# Reading a nanobody interface on a chagasin-domain protein

The surface this binder covers is a mixed one. Strands and loops of the target come together in a patch crowded with charge, more of it acidic than basic, and among the charges sit a tryptophan, a phenylalanine and a proline. A binder here has to find partners for charged side chains and also make use of the greasy and aromatic ones.

The target is a proteinase inhibitor I42 chagasin domain-containing protein from an unclassified member of the Theionarchaea. Proteins of the chagasin family are known for inhibiting papain-like cysteine proteases.

Target sequence: MSKINVKTKKEFTISLDASPTTGYTWEARFDETMLQLKEKMFEPHSSAIGGGGIETFTFIPAREGETDIIMHYKRPWEEKVVEEKKFQIFITE

The binder is a nanobody, a single antibody domain that usually meets its target through three loops, CDR1, CDR2 and CDR3. Residues are numbered sequentially along each chain, not by an antibody scheme.

Starting nanobody: QVQLVESGGALVQPGGSLRLSCAASGFTVRSNVMRWYRQAPGKEREWVAGMSSSGDATSYEDSVKGRFTISRDDARNTVYLQMNSLKPEDTAVYYCNVLLEQDYWGQGTQVTVSS

Predicted structure:
């Protein structure tokens, strides 16, 4: 489990390897009262054939406290999660 | 503004059928992944069915396979859930969902299966 220390109203990012041409993408699960997801971007690897790259999620913390972000790698129309990563977020003013 | 409005929930007897509708605005259903969830009293919200953005791929939770069918009408910007052979355990509030930059939900529609 990764731990991230951040300040309120200061953007931070989570970046994860992805191959979205296969239909798989990361989905972020988080408490929307604690965090705002501002942006999800995909940047292909410069050498990637077939669409591998990095998915980057930009968050803005809304209030002080502790919360989790759970990242699920899945096809969005299926239930099965094929990879999970958990981030503990500690938010101070 | 993204909005999802579910309708069609009702009280039905076991073995009955219902069709739920999810009218979407603020985005097009054709280009997006649409999902149905349900929440029974005292339980967490659970995934029921999903449709890929192309509409060519669908998937279903095991307990509803063969009984429920997700479909969409791109011209009406609406997603449907056809529910057949309804059982008391299908009693729940049913929610439509779209995955954009985050999950968006409707207010839900109540389905009650009871004799």
């Amino acid at each position: 489990m990764s731990k991230i220390n951040v300040k309120t109203k200061k953007e931070f990012t989570i970046s994860l390897d992805a191959s979205p041409t296969t239909g798989y993408t990361w989905e972020a699960r988080f408490d929307e009262t604690m965090l705002q997801l501002k942006e999800k971007m995909f940047e292909p690897h410069s050498s990637a054939i077939g669409g591998g790259g990095i998915e980057t999620f930009t968050f803005i913390p809304a209030r002080e406290g502790e919360t989790d972000i759970i990242m699920h790698y899945k096809r969005p129309w299926e239930e099965k999660v094929v990879e999970e990563k958990k981030f503990q977020i500690f938010i101070t003013e | 503004q993204v909005q999802l409005v579910e309708s069609g929930g009702a009280l039905v007897q076991p073995g009955g059928s219902l069709r739920l509708s999810c009218a979407a605005s603020g985005f097009t259903v054709r280009s997006n992944v649409m999902r149905w969830y349900r929440q029974a009293p005292g339980k967490e919200r659970e995934w029921v069915a999903g449709m890929s953005s192309s509409g060519d791929a669908t998937s279903y939770e095991d307990s509803v396979k063969g009984r429920f069918t997700i479909s969409r009408d791109d011209a009406r910007n609406t997603v449907y859930l056809q529910m057949n052979s309804l059982k008391p355990e299908d009693t729940a509030v049913y929610y439509c969902n779209v995955l954009l930059e985050q999950d968006y939900w409707g207010q839900g529609t109540q389905v009650t299966v009871s004799s």

On the target, the patch comprises Glu27, Ala28, Arg29, Phe30 and Lys74 in strands, and Glu32, Pro76, Trp77, Glu78 and Glu79 in loops. Every structure and outcome below is computed by a structural model; all are plausible, and none has been checked by experiment.

Each mutant is compared with the best design so far, which at first is the starting nanobody. The model cannot place that one on the target with any confidence, so its contacts are unknown.

## Gly50Ala/Ser59Gly

Suppose someone swapped in Gly50Ala/Ser59Gly. Would that be an upgrade for binding?

Prediction: No, a downgrade. Both positions are in the binder's CDR2. Alanine adds a small methyl group at 50, while glycine strips the hydroxyl-bearing side chain from 59. The mutant has no dependable pose either, so contacts cannot explain the result. The starting nanobody stays the best design so far.

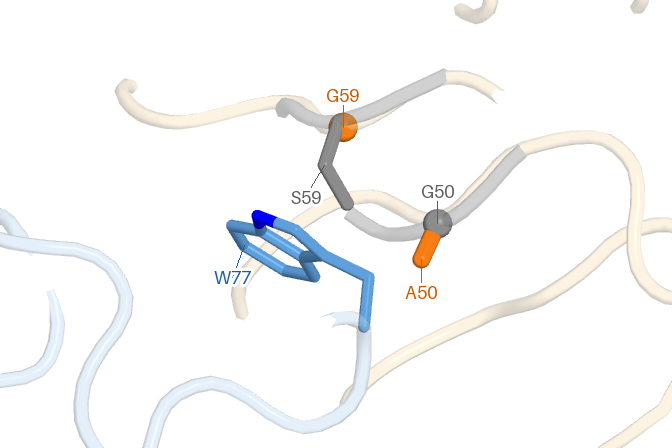
Gly50Ala and Ser59Gly in close-up, with the old side chains gray, the new ones orange and the target's Trp77 blue. Throughout, dashed lines are the polar contacts of just the one model drawn; the description keeps to bonds found in a majority of the models.

## Gly50Leu/Ser59Arg

Does Gly50Leu/Ser59Arg hurt the binder's binding?

Prediction: Yes, it hurts binding. The same two CDR2 positions now carry much larger side chains: greasy leucine for glycine, and long, positively charged arginine for small, polar serine. An arginine might be expected to suit an acidic patch, but the model finds no trustworthy placement that would show it doing so. The cause stays open, and neither mutation is kept.

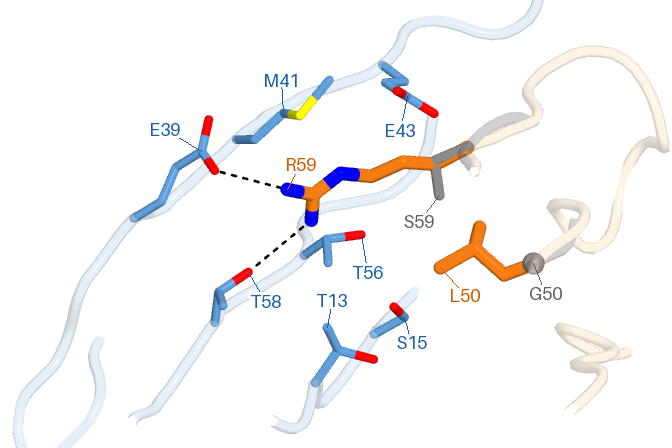
Gly50Leu and Ser59Arg in close-up, with target residues including Glu39, Met41 and Glu43.

## Val33Tyr/Arg35Lys/Leu99Tyr

How would you describe the impact of Val33Tyr/Arg35Lys/Leu99Tyr on binding?

Prediction: Negative, most likely. Val33 and Arg35 belong to CDR1, Leu99 to CDR3. Two aliphatic side chains become larger aromatic ones with a hydroxyl, while Arg35Lys keeps the positive charge but changes the group that carries it. Neither the old nor the new contacts can be read reliably, and with three mutations made together, none can be singled out. The starting nanobody remains the one to beat.

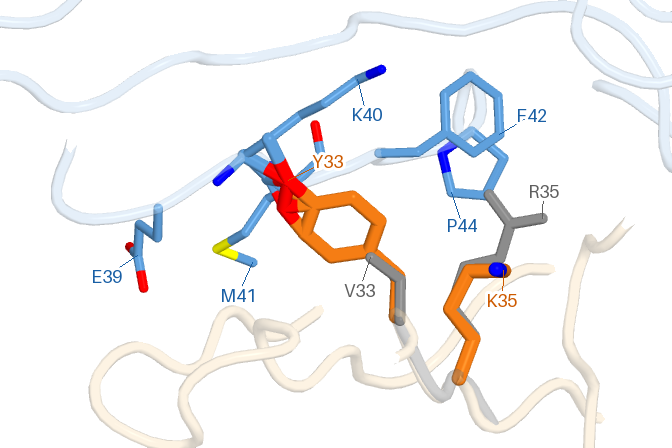
Val33Tyr and Arg35Lys in close-up, with the target's Glu39, Lys40, Met41, Phe42 and Pro44.

## Gly50Phe/Asp103Asn

Summarise the binding consequence of the Gly50Phe/Asp103Asn variant for the target.

Prediction: Reduced binding. In CDR2, phenylalanine puts a large aromatic ring where glycine had no side chain. In CDR3, asparagine is close in size to aspartate but lacks its negative charge. Either change could matter, yet no reliable pose shows what the two residues touched before or after. The best design so far is unchanged.

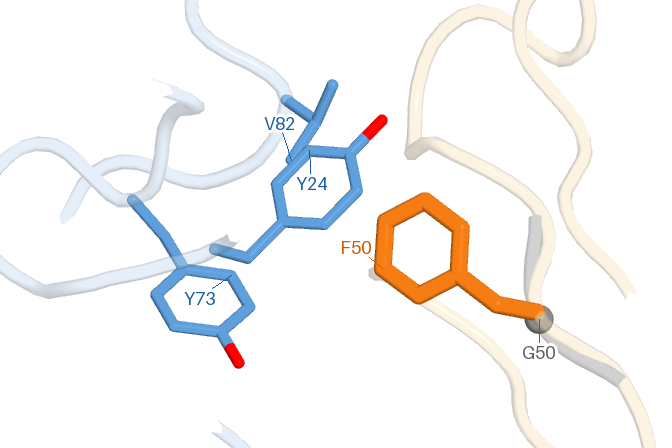
Gly50Phe in close-up, with the target's Tyr24, Tyr73 and Val82.

## Gly50Leu/Leu99Val

Would Gly50Leu/Leu99Val likely compromise the hold of the binder on the target?

Prediction: Yes, likely compromising it. Gly50Leu returns in CDR2 with a different partner, a slightly shorter aliphatic side chain at position 99 in CDR3. Leu99Val is a mild change in chemistry, but that does not prove the CDR2 mutation is to blame. The contacts are again too uncertain to settle it, and both mutations are dropped.

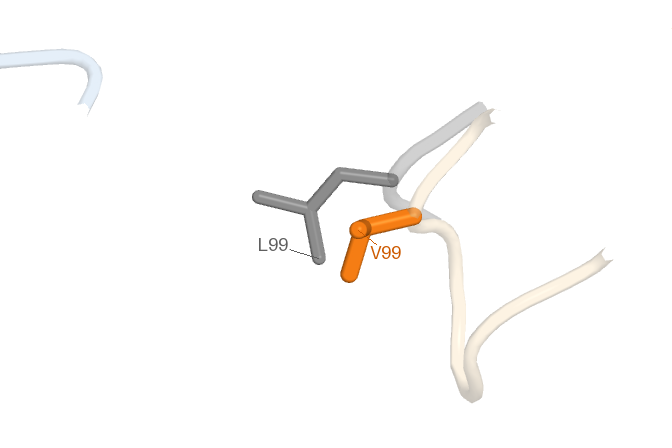
Leu99Val in close-up, with no target residue close enough to be drawn.

## Ser52Gly/Ser59Thr/Leu99Asp

How does Ser52Gly/Ser59Thr/Leu99Asp alter the way the binder recognises the target?

Prediction: Recognition worsens. Ser52 and Ser59 are in CDR2; the first loses its side chain and the second gains a methyl group while keeping its hydroxyl. In CDR3, Leu99Asp is the most drastic change, from greasy to negatively charged. That charge may be unwelcome near a patch rich in glutamates, though without a dependable pose this is only an inference. The starting nanobody is still the best design so far.

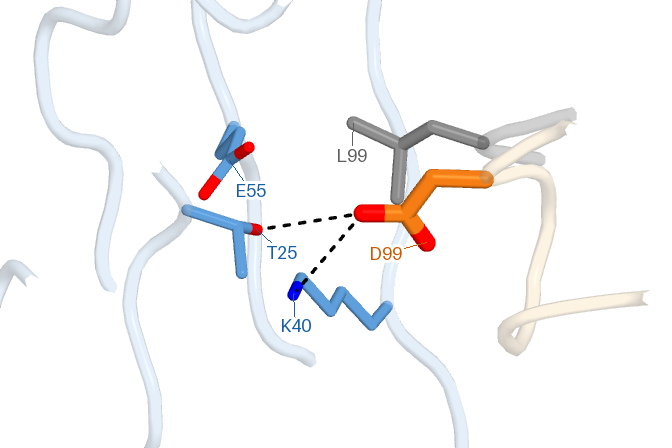
Leu99Asp in close-up, with the target's Thr25, Lys40 and Glu55.

## Ala57Met/Leu99Val/Asp103His

Suppose someone swapped in Ala57Met/Leu99Val/Asp103His. Would that be an upgrade for binding?

Prediction: Yes, an upgrade. The model now offers a pose that can be read. In CDR2, Met57 lies against the target's Thr22, Gly23 and Trp77, a sensible place for a long, greasy side chain. In CDR3, Val99 and His103 make no lasting contact with the target. Met57 is therefore the most visible contributor, but the three mutations came together and the gain cannot be assigned to it alone. All three are carried forward.

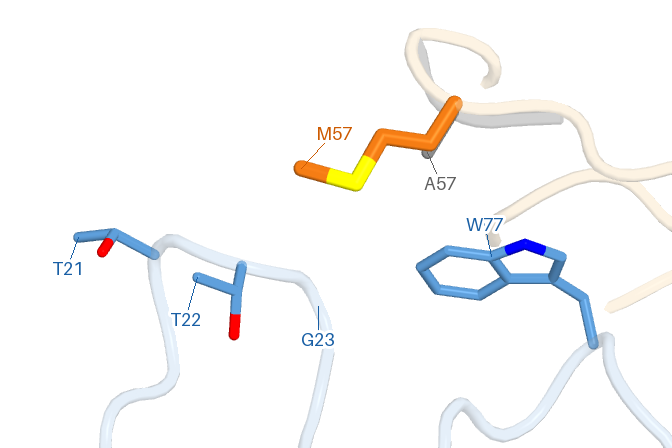
Ala57Met in close-up, with the target's Thr21, Thr22, Gly23 and Trp77.

## Gly50Asn/Ser59Phe

Does Gly50Asn/Ser59Phe hurt the binder's binding?

Prediction: Yes, it hurts binding, and by a large margin. In the best design so far, Gly50 just grazes the target's Trp77, while Ser59 hydrogen-bonds with Trp77 and Glu78 and rests against Glu78. In the mutant, the model loses its confidence in the pose, so no replacement contacts can be named. Phenylalanine cannot offer the hydrogen-bonding hydroxyl of serine, which may be part of the problem. The previous best stands.

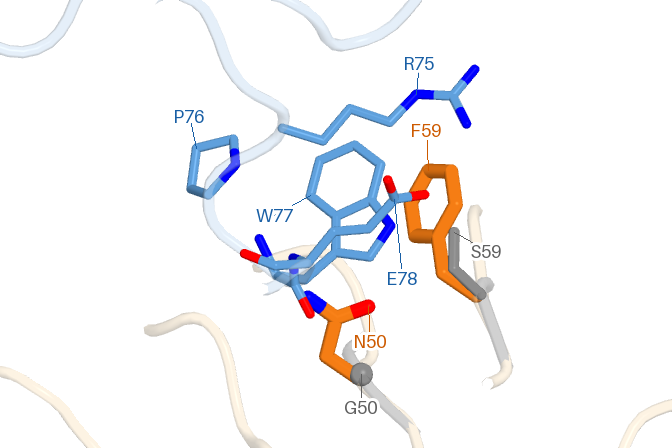
Gly50Asn and Ser59Phe in close-up, with the target's Arg75, Pro76, Trp77 and Glu78.

## Arg35Lys/Thr58Asp/Ser59Gly

How would you describe the impact of Arg35Lys/Thr58Asp/Ser59Gly on binding?

Prediction: Negative, most likely. Before the change, Arg35 in CDR1 lies against the target's Trp77, although its positive charge is also near that of Lys74. In CDR2, Thr58 makes only light contact with Trp77, and Ser59 bonds with Trp77 and Glu78. Afterwards the pose is no longer reliable. Glycine has no side chain with which to replace serine's contacts, a likely but unproven part of the loss. None of the three mutations is kept.

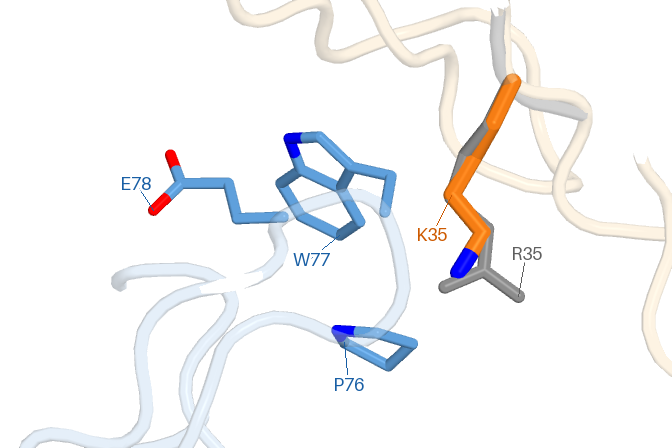
Arg35Lys in close-up, with the target's Pro76, Trp77 and Glu78.

## Arg35Tyr/Gly50Ser

Summarise the binding consequence of the Arg35Tyr/Gly50Ser variant for the target.

Prediction: Strongly reduced binding. Arg35 again starts out against Trp77 and near the like-charged Lys74, with Gly50 brushing Trp77 from CDR2. Tyrosine could in principle stack on a tryptophan, but it gives up arginine's charge, and the model finds no confident placement for the mutant. Which of the two mutations does the damage is not clear. The design carrying Met57, Val99 and His103 remains the best so far.

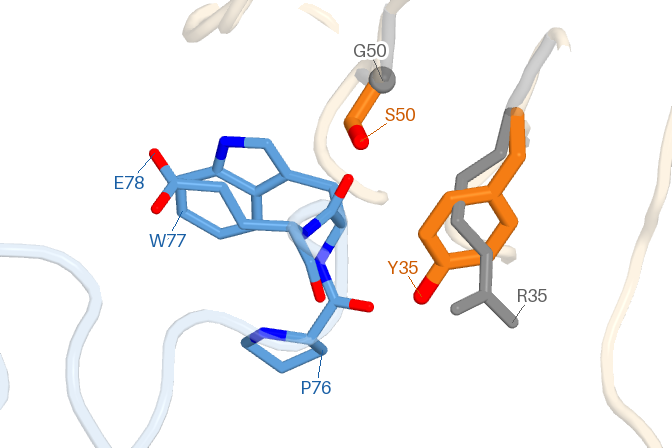
Arg35Tyr and Gly50Ser in close-up, with the target's Pro76, Trp77 and Glu78.

## Glu101Gly/His103Asp

Would Glu101Gly/His103Asp likely compromise the hold of the binder on the target?

Prediction: Unlikely; the hold would probably tighten. Neither CDR3 residue had a steady partner before. Now Gly101 forms a backbone-to-backbone hydrogen bond with the target's Phe30, and Asp103 forms a salt bridge with Arg29, a natural match of opposite charges. The whole pose shifts as well: the side chain of Arg35 hydrogen-bonds to the backbone of Pro76 but comes near the like-charged Arg29, and Val99 now rests on Arg29. Both mutations are carried forward, which restores the starting residue at 103.

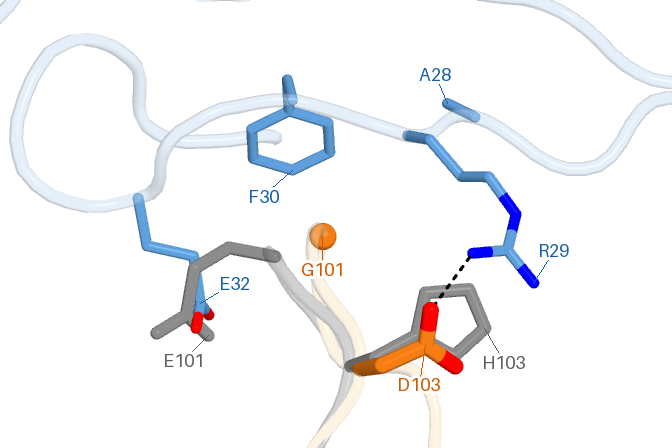
Glu101Gly and His103Asp in close-up, with the target's Ala28, Arg29, Phe30 and Glu32.

## Met57Arg/Gln102Ser

How does Met57Arg/Gln102Ser alter the way the binder recognises the target?

Prediction: Recognition improves. In CDR2, Arg57 lies against the target's Trp77 just as Met57 did. The clearer change is in CDR3, where Gln102 only skimmed Phe30 and Glu32, while Ser102 hydrogen-bonds to Glu32. Nearby, Tyr104 now settles against Glu32 too. A small polar residue at 102 seems to suit that glutamate, though the share owed to Arg57 is unknown. Both mutations join the best design so far.

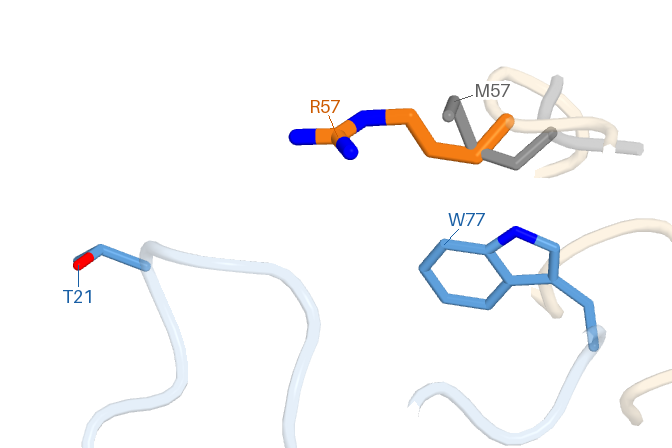
Met57Arg in close-up, with the target's Thr21 and Trp77.

## Arg57Pro/Thr58Ile

Suppose someone swapped in Arg57Pro/Thr58Ile. Would that be an upgrade for binding?

Prediction: No, a downgrade. Yet the listed contacts hardly move: Pro57 still lies against the target's Trp77, as Arg57 did, and Ile58 touches that tryptophan as lightly as Thr58. The mutations replace a charged side chain and a polar one with two greasy ones, but the contacts do not show why that should cost anything. Arg57 and Thr58 stay.

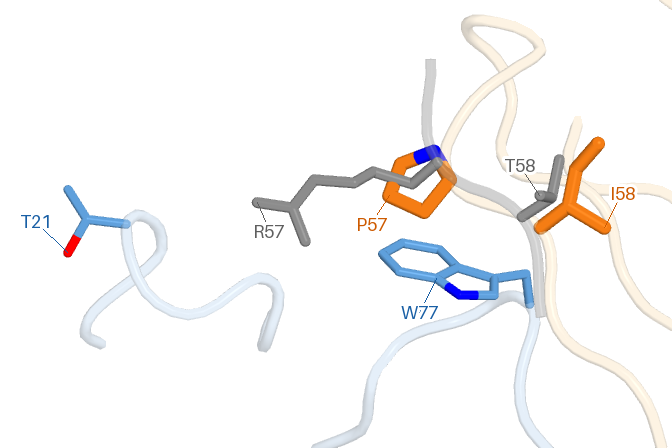
Arg57Pro and Thr58Ile in close-up, with the target's Thr21 and Trp77.

## Arg57Ser/Ser102His

Does Arg57Ser/Ser102His hurt the binder's binding?

Prediction: Yes, it hurts binding, and severely. Ser57 keeps its place against the target's Trp77. In CDR3, however, His102 has only a passing touch with Phe30 and Glu32 where Ser102 had a hydrogen bond to Glu32. Further off, Tyr37 loses a hydrogen bond to Glu79, and Trp47 loses one to the backbone of Trp77. Arg35 also moves away from the like-charged Arg29, which should be no loss. The missing hydrogen bonds plausibly explain much of the drop, but the two mutations cannot be separated. Neither is kept.

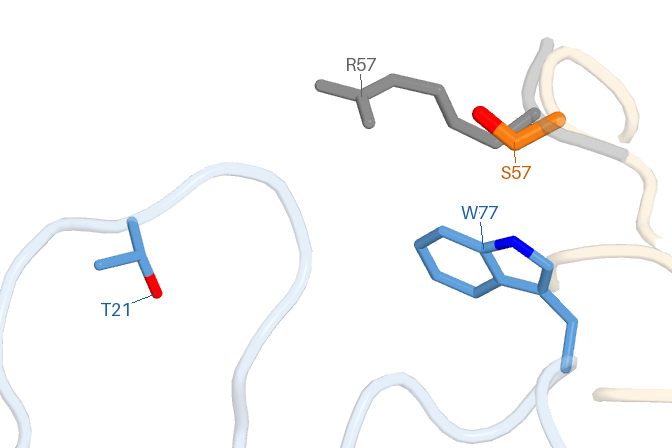
Arg57Ser in close-up, with the target's Thr21 and Trp77.

## Ser31Thr/Val99Leu

How would you describe the impact of Ser31Thr/Val99Leu on binding?

Prediction: Positive, most likely. In CDR1, position 31 has no steady contact with the target before or after. In CDR3, Leu99 rests on Glu27 and Arg29, the same pair that Val99 met. The differences lie elsewhere. Ser59 gains a hydrogen bond to the backbone of Trp77 and packs against it, while Val33 loses its packing on Trp77 and Tyr37 its hydrogen bond to Glu79. Arg35 is no longer crowded by Arg29. With gains and losses mixed, the contacts explain the improvement only in part. Both mutations are carried forward, and position 99 is leucine again, as in the starting nanobody.

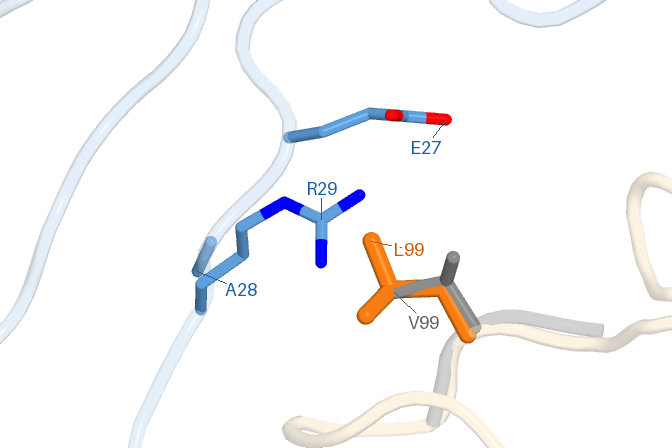
Val99Leu in close-up, with the target's Glu27, Ala28 and Arg29.

## Leu100Tyr/Gly101Trp

Summarise the binding consequence of the Leu100Tyr/Gly101Trp variant for the target.

Prediction: Sharply reduced binding. Leu100 makes only slight contact with the target's Phe30 and Glu32, while Gly101 holds the backbone-to-backbone hydrogen bond with Phe30. With two bulky aromatic residues side by side in CDR3, the model can no longer place the binder confidently. The added bulk may be incompatible with that close backbone approach, though the pair was never split. Neither mutation is kept.

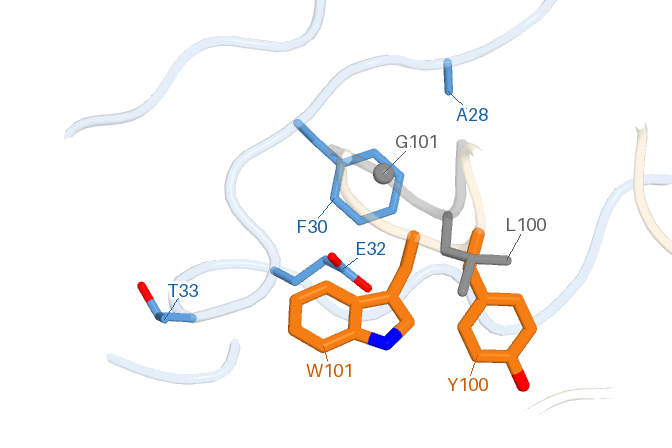
Leu100Tyr and Gly101Trp in close-up, with the target's Ala28, Phe30, Glu32 and Thr33.

## The best design overall

The best design overall is the one that gained Ser31Thr/Val99Leu. It is predicted to bind far better than the starting nanobody, from which it differs by four mutations: Ser31Thr, Ala57Arg, Glu101Gly and Gln102Ser.

Best design: QVQLVESGGALVQPGGSLRLSCAASGFTVRTNVMRWYRQAPGKEREWVAGMSSSGDRTSYEDSVKGRFTISRDDARNTVYLQMNSLKPEDTAVYYCNVLLGSDYWGQGTQVTVSS

Its modelled interface is confident. Arg35 forms a salt bridge with the target's Glu27 and hydrogen-bonds through its side chain to the backbone of Pro76, though Lys74 is a like charge nearby. Ser52, Arg57 and Ser59 gather around Trp77, Val33 rests on Pro76, and Trp47, from the framework, covers Glu78 and Glu79. In CDR3, Leu99 through Tyr104 engage the stretch from Glu27 to Glu32.

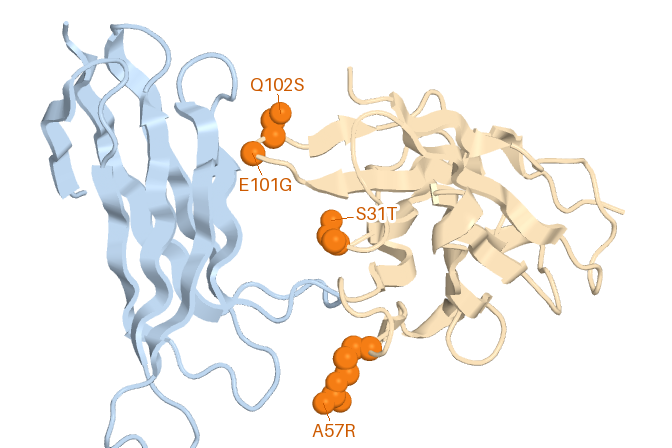
The whole complex, with the target pale blue, the binder pale orange and the side chains that differ from the start shown as orange spheres.

## What this target wants from a binder

The predictions favor a binder that works on two areas at once: the loop around Trp77 and the run from Glu27 to Glu32. Most mutations were tried in company, so these lessons are tendencies, not proofs.

Around Trp77, small residues do well at two CDR2 positions. Every replacement of Gly50, whether small, polar, greasy or aromatic, came in a mutant predicted to be worse, as did every replacement of Ser59. Glycine at 50 and serine at 59 are the safe choices. Position 57 wants a side chain that reaches Trp77, and arginine is the best found; but proline and serine touch Trp77 too and sat in losing mutants, so that contact is not enough by itself. In CDR1, Arg35 deserves protection, since neither lysine nor tyrosine appeared in a winning mutant and arginine finally pairs with Glu27.

Along CDR3, the model favors an aliphatic side chain at 99, with leucine in the best design and tyrosine and aspartate only in losing mutants. Position 101 favors glycine, which bonds to Phe30 through its backbone, over glutamate or tryptophan. Position 102 favors a small polar residue such as serine to meet Glu32, over glutamine or histidine. Position 103 suits a negative charge that can pair with Arg29; histidine did appear in one improved mutant, but without a steady contact there.

What to avoid, then, is bulk at positions 50 and 101, the loss of serine at 59 or 102, and the loss of arginine at 35.